# Side-chain swaps in a minibinder against a Paenibacillus universal stress protein

The target was a universal stress protein from Paenibacillus. Its site comprised a strand near the C terminus, the neighbouring helices and loops, and the N terminus.

Target sequence: MFSHILVAYDGSDQSKKALTYIPHLAGNDTEIEVLHVYQNPVVIIGEAVISTPMLQKNYYEHEQAVEDELRELIADIPRCRSTILTGRPAQTIIEYSLKNGVDLIVIGSRGHTAIDELFLGSTSHHVVQHSQIPVLIVK

The starting design was a 66-residue minibinder whose first strand paired with that target strand.

Starting sequence: QDRFYLLWPRKKDKDGKNRRFILVIIEVDDNDDLDLTVSEIDDNGKRRFYERFATLEEVLAFARRQ

The predicted pose of the binder on its target:
Amino acid sequence: MFSHILVAYDGSDQSKKALTYIPHLAGNDTEIEVLHVYQNPVVIIGEAVISTPMLQKNYYEHEQAVEDELRELIADIPRCRSTILTGRPAQTIIEYSLKNGVDLIVIGSRGHTAIDELFLGSTSHHVVQHSQIPVLIVK
Amino acid sequence: QDRFYLLWPRKKDKDGKNRRFILVIIEVDDNDDLDLTVSEIDDNGKRRFYERFATLEEVLAFARRQ
Repeated sequence: MFSHILVAYDGSDQSKKALTYIPHLAGNDTEIEVLHVYQNPVVIIGEAVISTPMLQKNYYEHEQAVEDELRELIADIPRCRSTILTGRPAQTIIEYSLKNGVDLIVIGSRGHTAIDELFLGSTSHHVVQHSQIPVLIVK
Repeated sequence: QDRFYLLWPRKKDKDGKNRRFILVIIEVDDNDDLDLTVSEIDDNGKRRFYERFATLEEVLAFARRQ
């Protein structure tokens, strides 16, 4: 069984659904870590990358809501902690898992599904392409 | 019906990207029992089905041997 499960959380229904499957994956000694990656907001106009005080304020309020929600979601999960990092989500998930002895990555995927059961969003696609460990996709 | 996809990387391409996986399809029934189907999938979508397993532990043992 797995010893250290990393659950990527972004506040989506898919990421919340991922947390409900932890009992199927965790043994009595399994450590569960829920990672939220915080991104700085920008607006792209042509080739320009722009961030404003108002854009950052609105994003901060959203991030506080995600942190509060995560705290509530994991309160009753044994051997579970949350970790908040800043960076690009997929790259941060990969790098953190390598440094911390993670042996399973769990990630939600918002895919536009029309034809393929494995259609993945950009974050989950990058994680699947570059992970050295198993990845569980939750749709 | 809840369906989840466990991807166990098998082979990287020349750019270091994973191209072939052991794919485990996990279906959860109304009693929270798991139905586990294991196959291999490549980047062309070609699948080779192996079998069903009763437990996740059996699936993980199989995947590690591949």

All structures and effects on binding described here were computed, not measured. Each variant carried one swap in the binder and was compared with the template, meaning the best design up to that point.

1. L7G, in the binder's first strand, was computed to give far weaker binding. Binder L7 had rested against target V128 while its backbone hydrogen-bonded to that of target V135. With glycine, no reliable bound arrangement emerged. Removing the side chain probably cost both hydrophobic contact and the stiffness that keeps a strand ready to pair. The starting design remained the template.

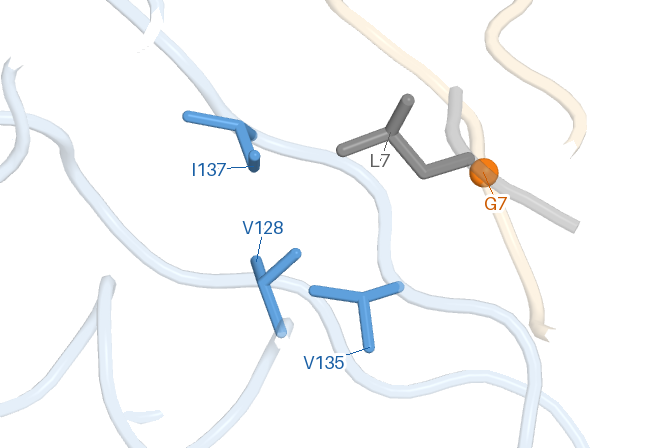
L7G with target V128, V135 and I137, showing the old side chain in gray, the new residue in orange and the target residues in blue. In every panel, a dashed line is a polar contact in that particular model; some don't hold up in repeat predictions, and the text doesn't count them.

2. I25L, in the second strand, was expected to come out about level with the template. Neither isomer made lasting contact with the target, and the position stayed hydrophobic. Elsewhere, binder L34 lost contact with target H24 at no evident cost. The swap was not kept.

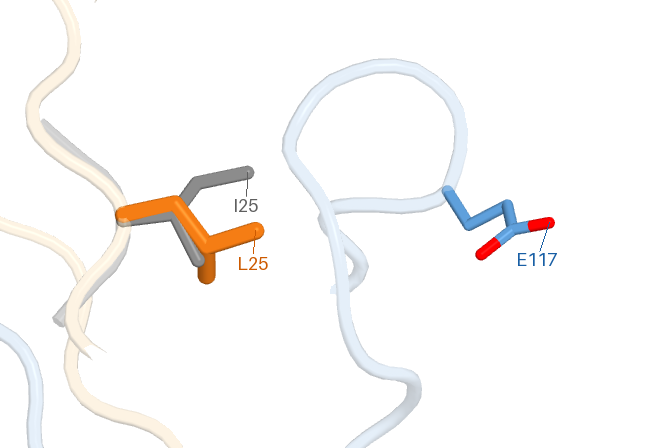
I25L in the binder, shown with target E117.

3. The Y5N variant, altered in the first strand, was judged worse in predicted binding and was dropped. Asparagine preserved the backbone hydrogen bond to target I137 but lost the tyrosine's packing against target E117 and L118. A binder loop also changed its contacts: K17 and N18 gave up some, while R19 gained hydrogen bonds to the target backbone. Strand pairing alone apparently could not make up for the missing ring.

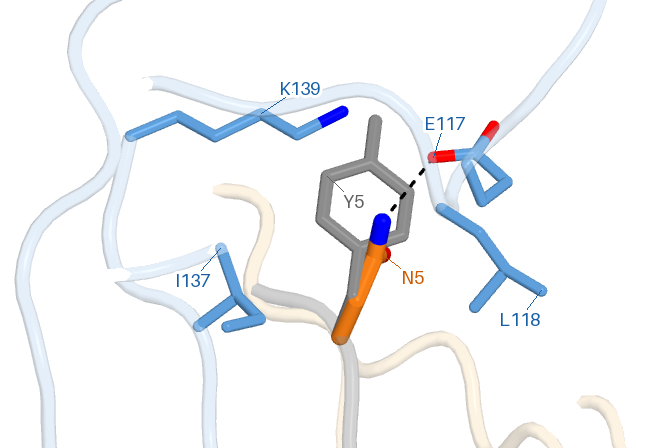
Y5N beside target E117, L118, I137 and K139.

4. L6I, also in the first strand, was modelled as roughly affinity-neutral. Both side chains lay against target L136, suggesting that either hydrophobic shape served. Among other shifts, binder D2 lost its polar links to target K17 and Y21, while binder R64 gained a hydrogen bond to the backbone of target M1. The template was unchanged.

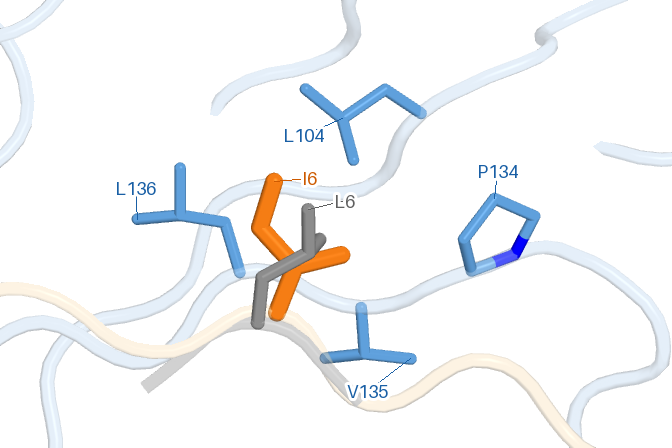
L6I among target L104, P134, V135 and L136.

5. L56E, in the binder's helix, was predicted to lose to the template on binding. Glutamate still touched target M1, as leucine had, so the contacts alone did not explain the decline. One plausible cause was the cost of partly burying a charge beside a nonpolar methionine side chain. Leucine was retained.

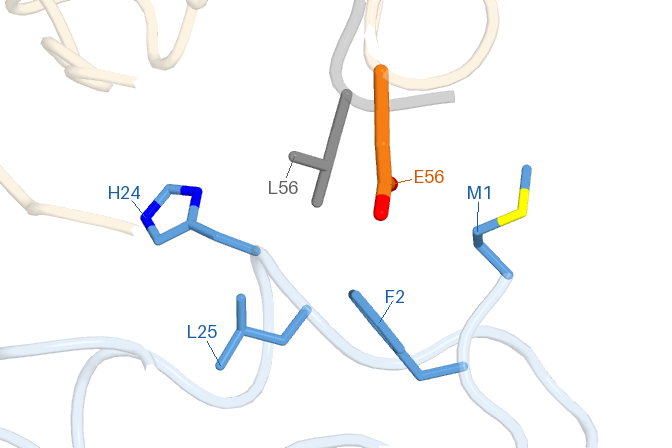
L56E with target M1, F2, H24 and L25.

6. L23P, in the second strand, gave a far weaker predicted binder and was discarded. Binder L23 had no persistent target contact, yet the proline variant could not be placed on the target with confidence. Proline lacks a backbone amide hydrogen and fits poorly within sheets, so the damage probably arose in the binder's own fold.

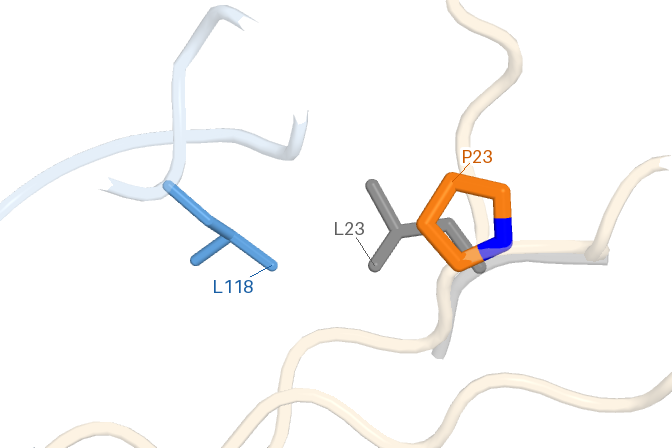
L23P in the binder, shown with target L118.

7. For E57T, in the helix, computed binding was essentially unaltered. Glutamate and threonine each only grazed target M1, suggesting that neither the charge nor the length of this side chain contributed much. The swap was not carried forward.

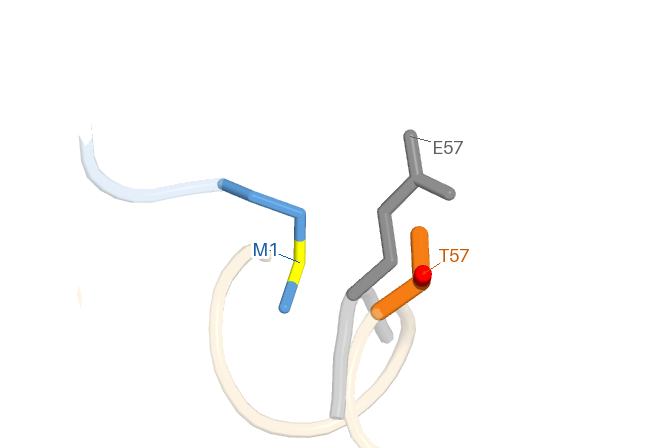
E57T next to target M1.

8. D32F, in the third strand, was expected to finish roughly even with the template. Aspartate had made marginal contact with target H24, whereas phenylalanine settled against both target Y21 and H24. Binder L34 meanwhile lost its contact with that histidine, so the ring may have exchanged one interaction for another. Aspartate was retained.

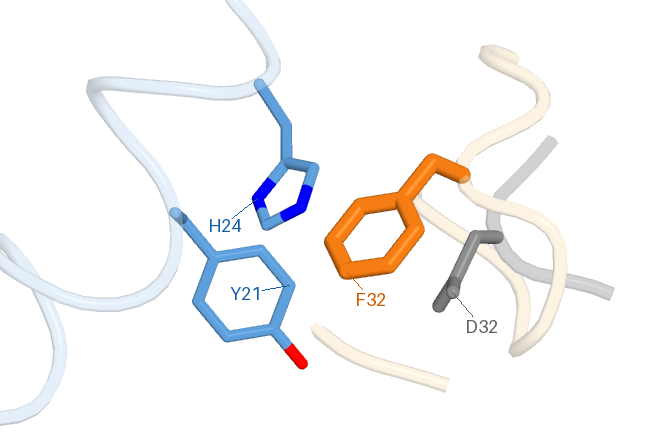
D32F beside target Y21 and H24.

9. The L60V variant, altered in the helix, was judged better in predicted binding. Valine touched target M1 and F2, just as leucine had. Binder R64 gained a hydrogen bond to the backbone of target M1, while binder D2 parted from target Y21. The smaller hydrophobic side chain may have seated the helix more comfortably against the target's N terminus. This variant became the template.

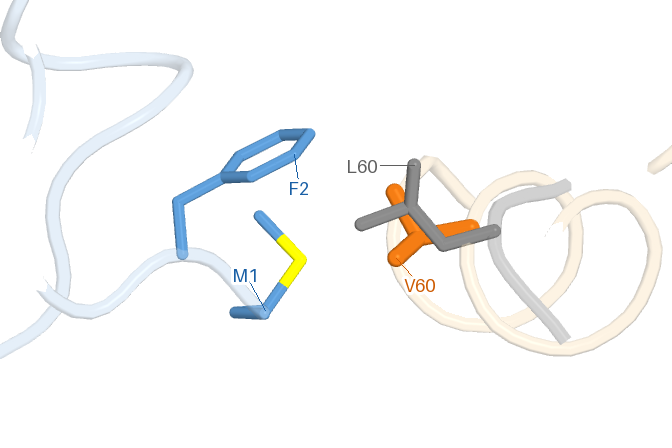
L60V beside target M1 and F2.

10. F4L, in the first strand, was modelled as affinity-enhancing. Phenylalanine had contacted target K17, Y21 and V138; leucine kept Y21 and V138 and exchanged the lysine for target L136. Binder D2 also recovered its hydrogen bond and packing with target Y21. A compact aliphatic group seemed to fit the hydrophobic patch between the target's helix and strand better than a flat ring. F4L joined L60V in the template.

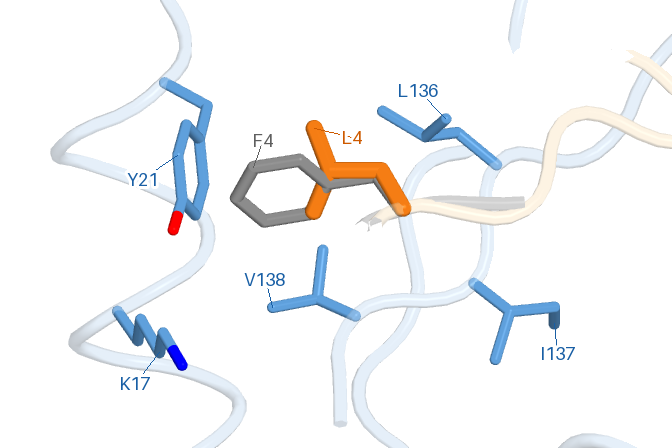
F4L among target K17, Y21, L136, I137 and V138.

11. E57A was predicted to tie, approximately, with the template. Binder E57 now lay against target M1, and alanine maintained that contact. Together with E57T, this suggested that the carboxylate at this helix position was dispensable. The template stayed as it was.

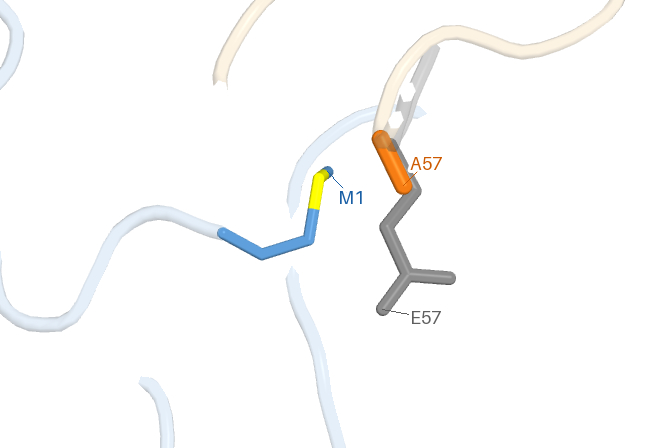
E57A next to target M1.

12. Y5R gave a weaker predicted binder and was not kept. In this template, the first-strand tyrosine leaned on target I115 and K139. Arginine retained only the backbone bond to target I137, and contacts in the binder's loop again shifted from K17 and N18 toward R19. Since both a short and a long polar residue fell behind, the broad aromatic surface was probably what mattered.

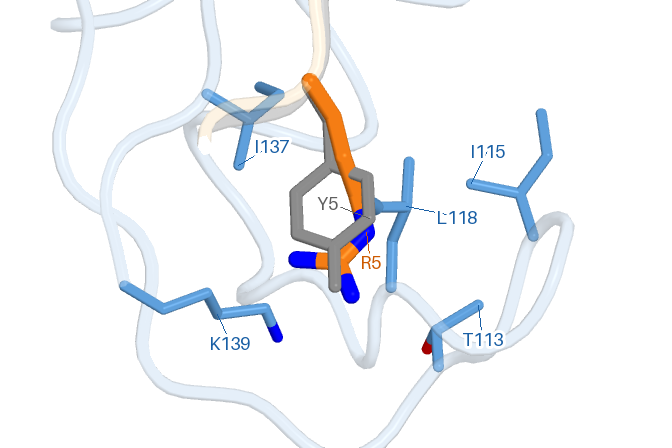
Y5R with target T113, I115, L118, I137 and K139.

13. L56R was computed to bind far more weakly. Leucine at this helix position had nestled against target M1 and L25, whereas arginine hydrogen-bonded to the backbone of target H24 instead. Binder V28, L34 and V60 also lost contact with target Y21, H24 and F2, respectively. With either charge now disfavored, the position appeared to need a nonpolar side chain, and leucine stayed.

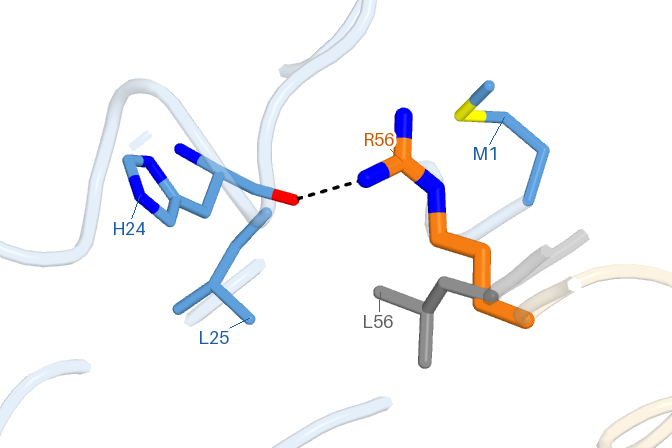
L56R with target M1, H24 and L25.

14. L6I, repeated on the template carrying F4L and L60V, was expected to come out about level. Isoleucine again took over leucine's contact with target L136, although binder V28 lost touch with target Y21. The tolerance for either isomer thus held in both backgrounds. The swap was not adopted.

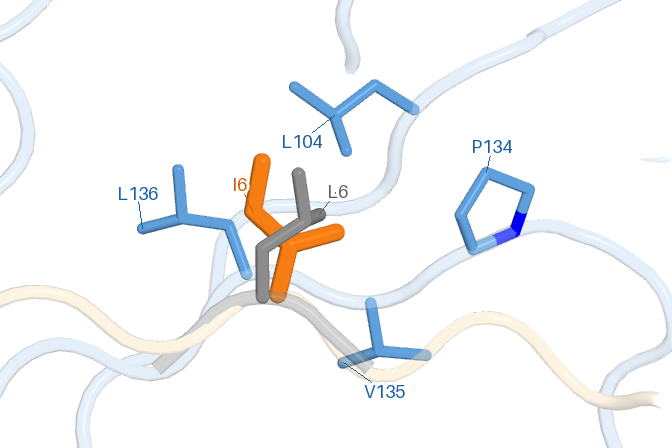
L6I with target L104, P134, V135 and L136.

15. The L7Y variant was judged better in predicted binding. Tyrosine preserved the first strand's backbone bond to target V135 and leucine's contacts with target L118 and V128, and it also reached target I137. Next door, binder L6 gained contact with target P134. The larger ring probably covered this hydrophobic surface more fully, consistent with the steep loss on glycine. L7Y was added to the template.

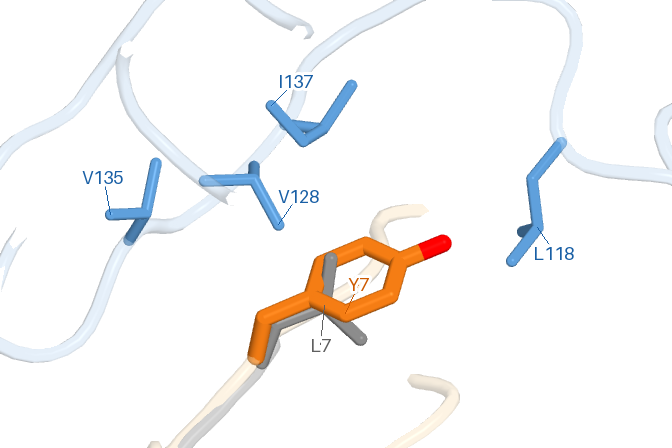
L7Y among target L118, V128, V135 and I137.

16. K17L, in the binder loop following the first strand, was modelled as roughly affinity-neutral. Lysine had lain along target Q129 and H130, while leucine touched only the histidine. The positive charge seemed to add little that a hydrocarbon side chain could not supply. Lysine was retained.

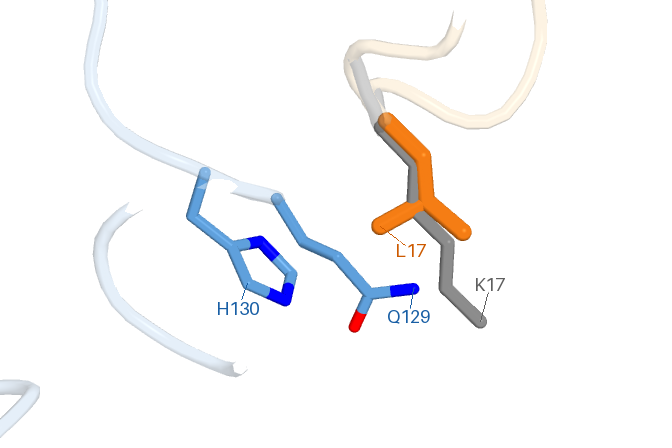
Binder swap K17L beside target Q129 and H130.

17. L34T, in the third strand, was predicted to lose heavily to the template and was dropped. The shorter, more polar threonine gave up leucine's contact with target H24. Binder D32 also left that histidine, and binder L6 left target P134; a salt bridge gained between binder R47 and target E117 did not compensate. Because variants 2 and 8 had lost the same leucine contact without penalty, binder L34 may also have supported the surrounding fold.

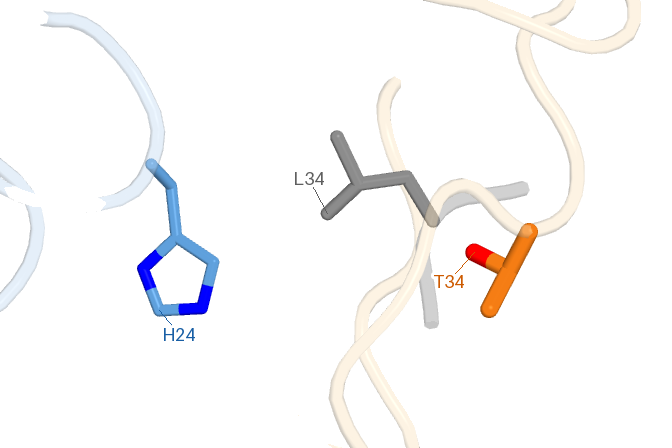
L34T next to target H24.

18. I26Y, in the second strand, gave a far weaker predicted binder. Isoleucine had only brushed target L136, and tyrosine found no stable target contact. Binder D2 gained packing with target K17, but binder L4 separated from target L136 and binder R64 lost its salt bridge to target D103. The bulky ring may have lacked room and shifted the binder on the target. Isoleucine was retained.

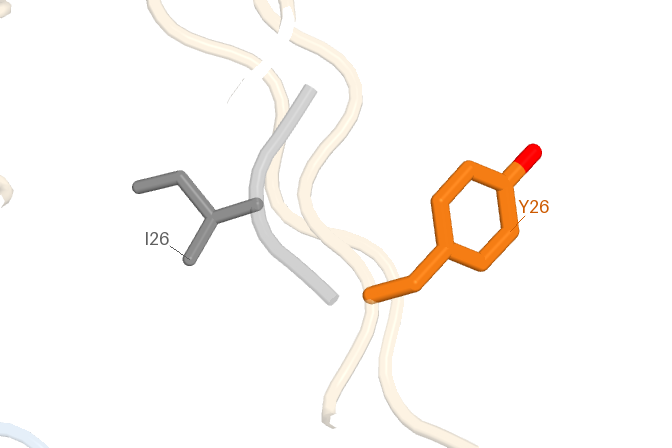
I26Y with the old binder laid onto the new pose and no target residue near enough to be drawn.

19. For L4V, in the first strand, computed binding was about the same. Valine reached target Y21, L136 and V138 as leucine had, although binder D2 lost its hydrogen bond and packing with target Y21. The patch appeared to accept either branched aliphatic residue. The template was unchanged.

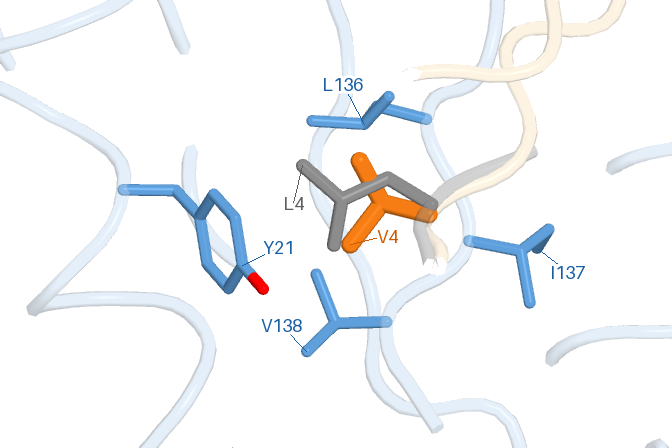
L4V among target Y21, L136, I137 and V138.

The best design overall was variant 15, which combined F4L, L7Y and L60V. Its predicted binding was far better than that of the starting design, and its interface was modelled with confidence.

Final sequence: QDRLYLYWPRKKDKDGKNRRFILVIIEVDDNDDLDLTVSEIDDNGKRRFYERFATLEEVVAFARRQ

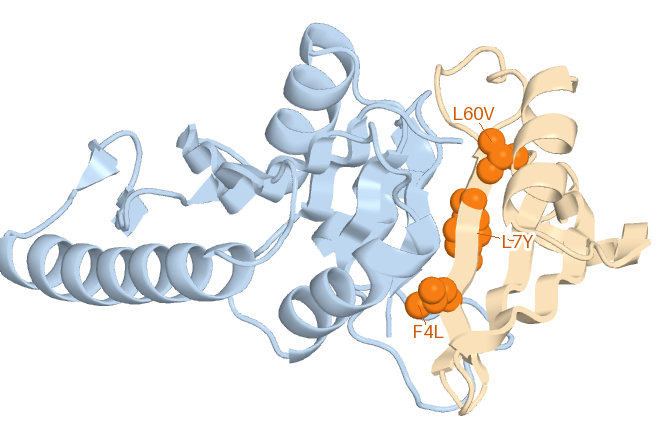
The whole final complex, with the target in pale blue, the binder in pale orange and the side chains that differ from the start as orange spheres.

The predictions favored a binder whose first strand paired with the target backbone, position 5 with target I137 and position 7 with target V135, while covering the nonpolar surface on either side. Tyrosine was the best residue tried at both positions. Binder position 4 favored leucine or valine against target Y21, L136 and V138, and position 6 accepted leucine or isoleucine against target L136. Around this strand, the preferred binder residues were leucine at 34 beside target H24, leucine at 56 against target M1 and L25, and valine at 60 against target M1 and F2.

The final model also placed binder D2 against target K17 and Y21, binder W8 against target F2 and P134, and binder N18 in hydrogen bonds with the backbone of target V128, Q129 and S131. Binder R64 formed a salt bridge with target D103. These positions were never varied, so their preferences remained unknown.

In the binder, the predictions disfavored glycine at 7, asparagine or arginine at 5, either charge at 56 and threonine at 34. They also strongly disfavored proline at 23 and tyrosine at 26, although those positions had little or no contact with the target. The swaps tried at binder positions 17, 25, 32 and 57 made little difference. Every predicted gain came from adjusting the size and shape of a hydrophobic side chain already at the interface.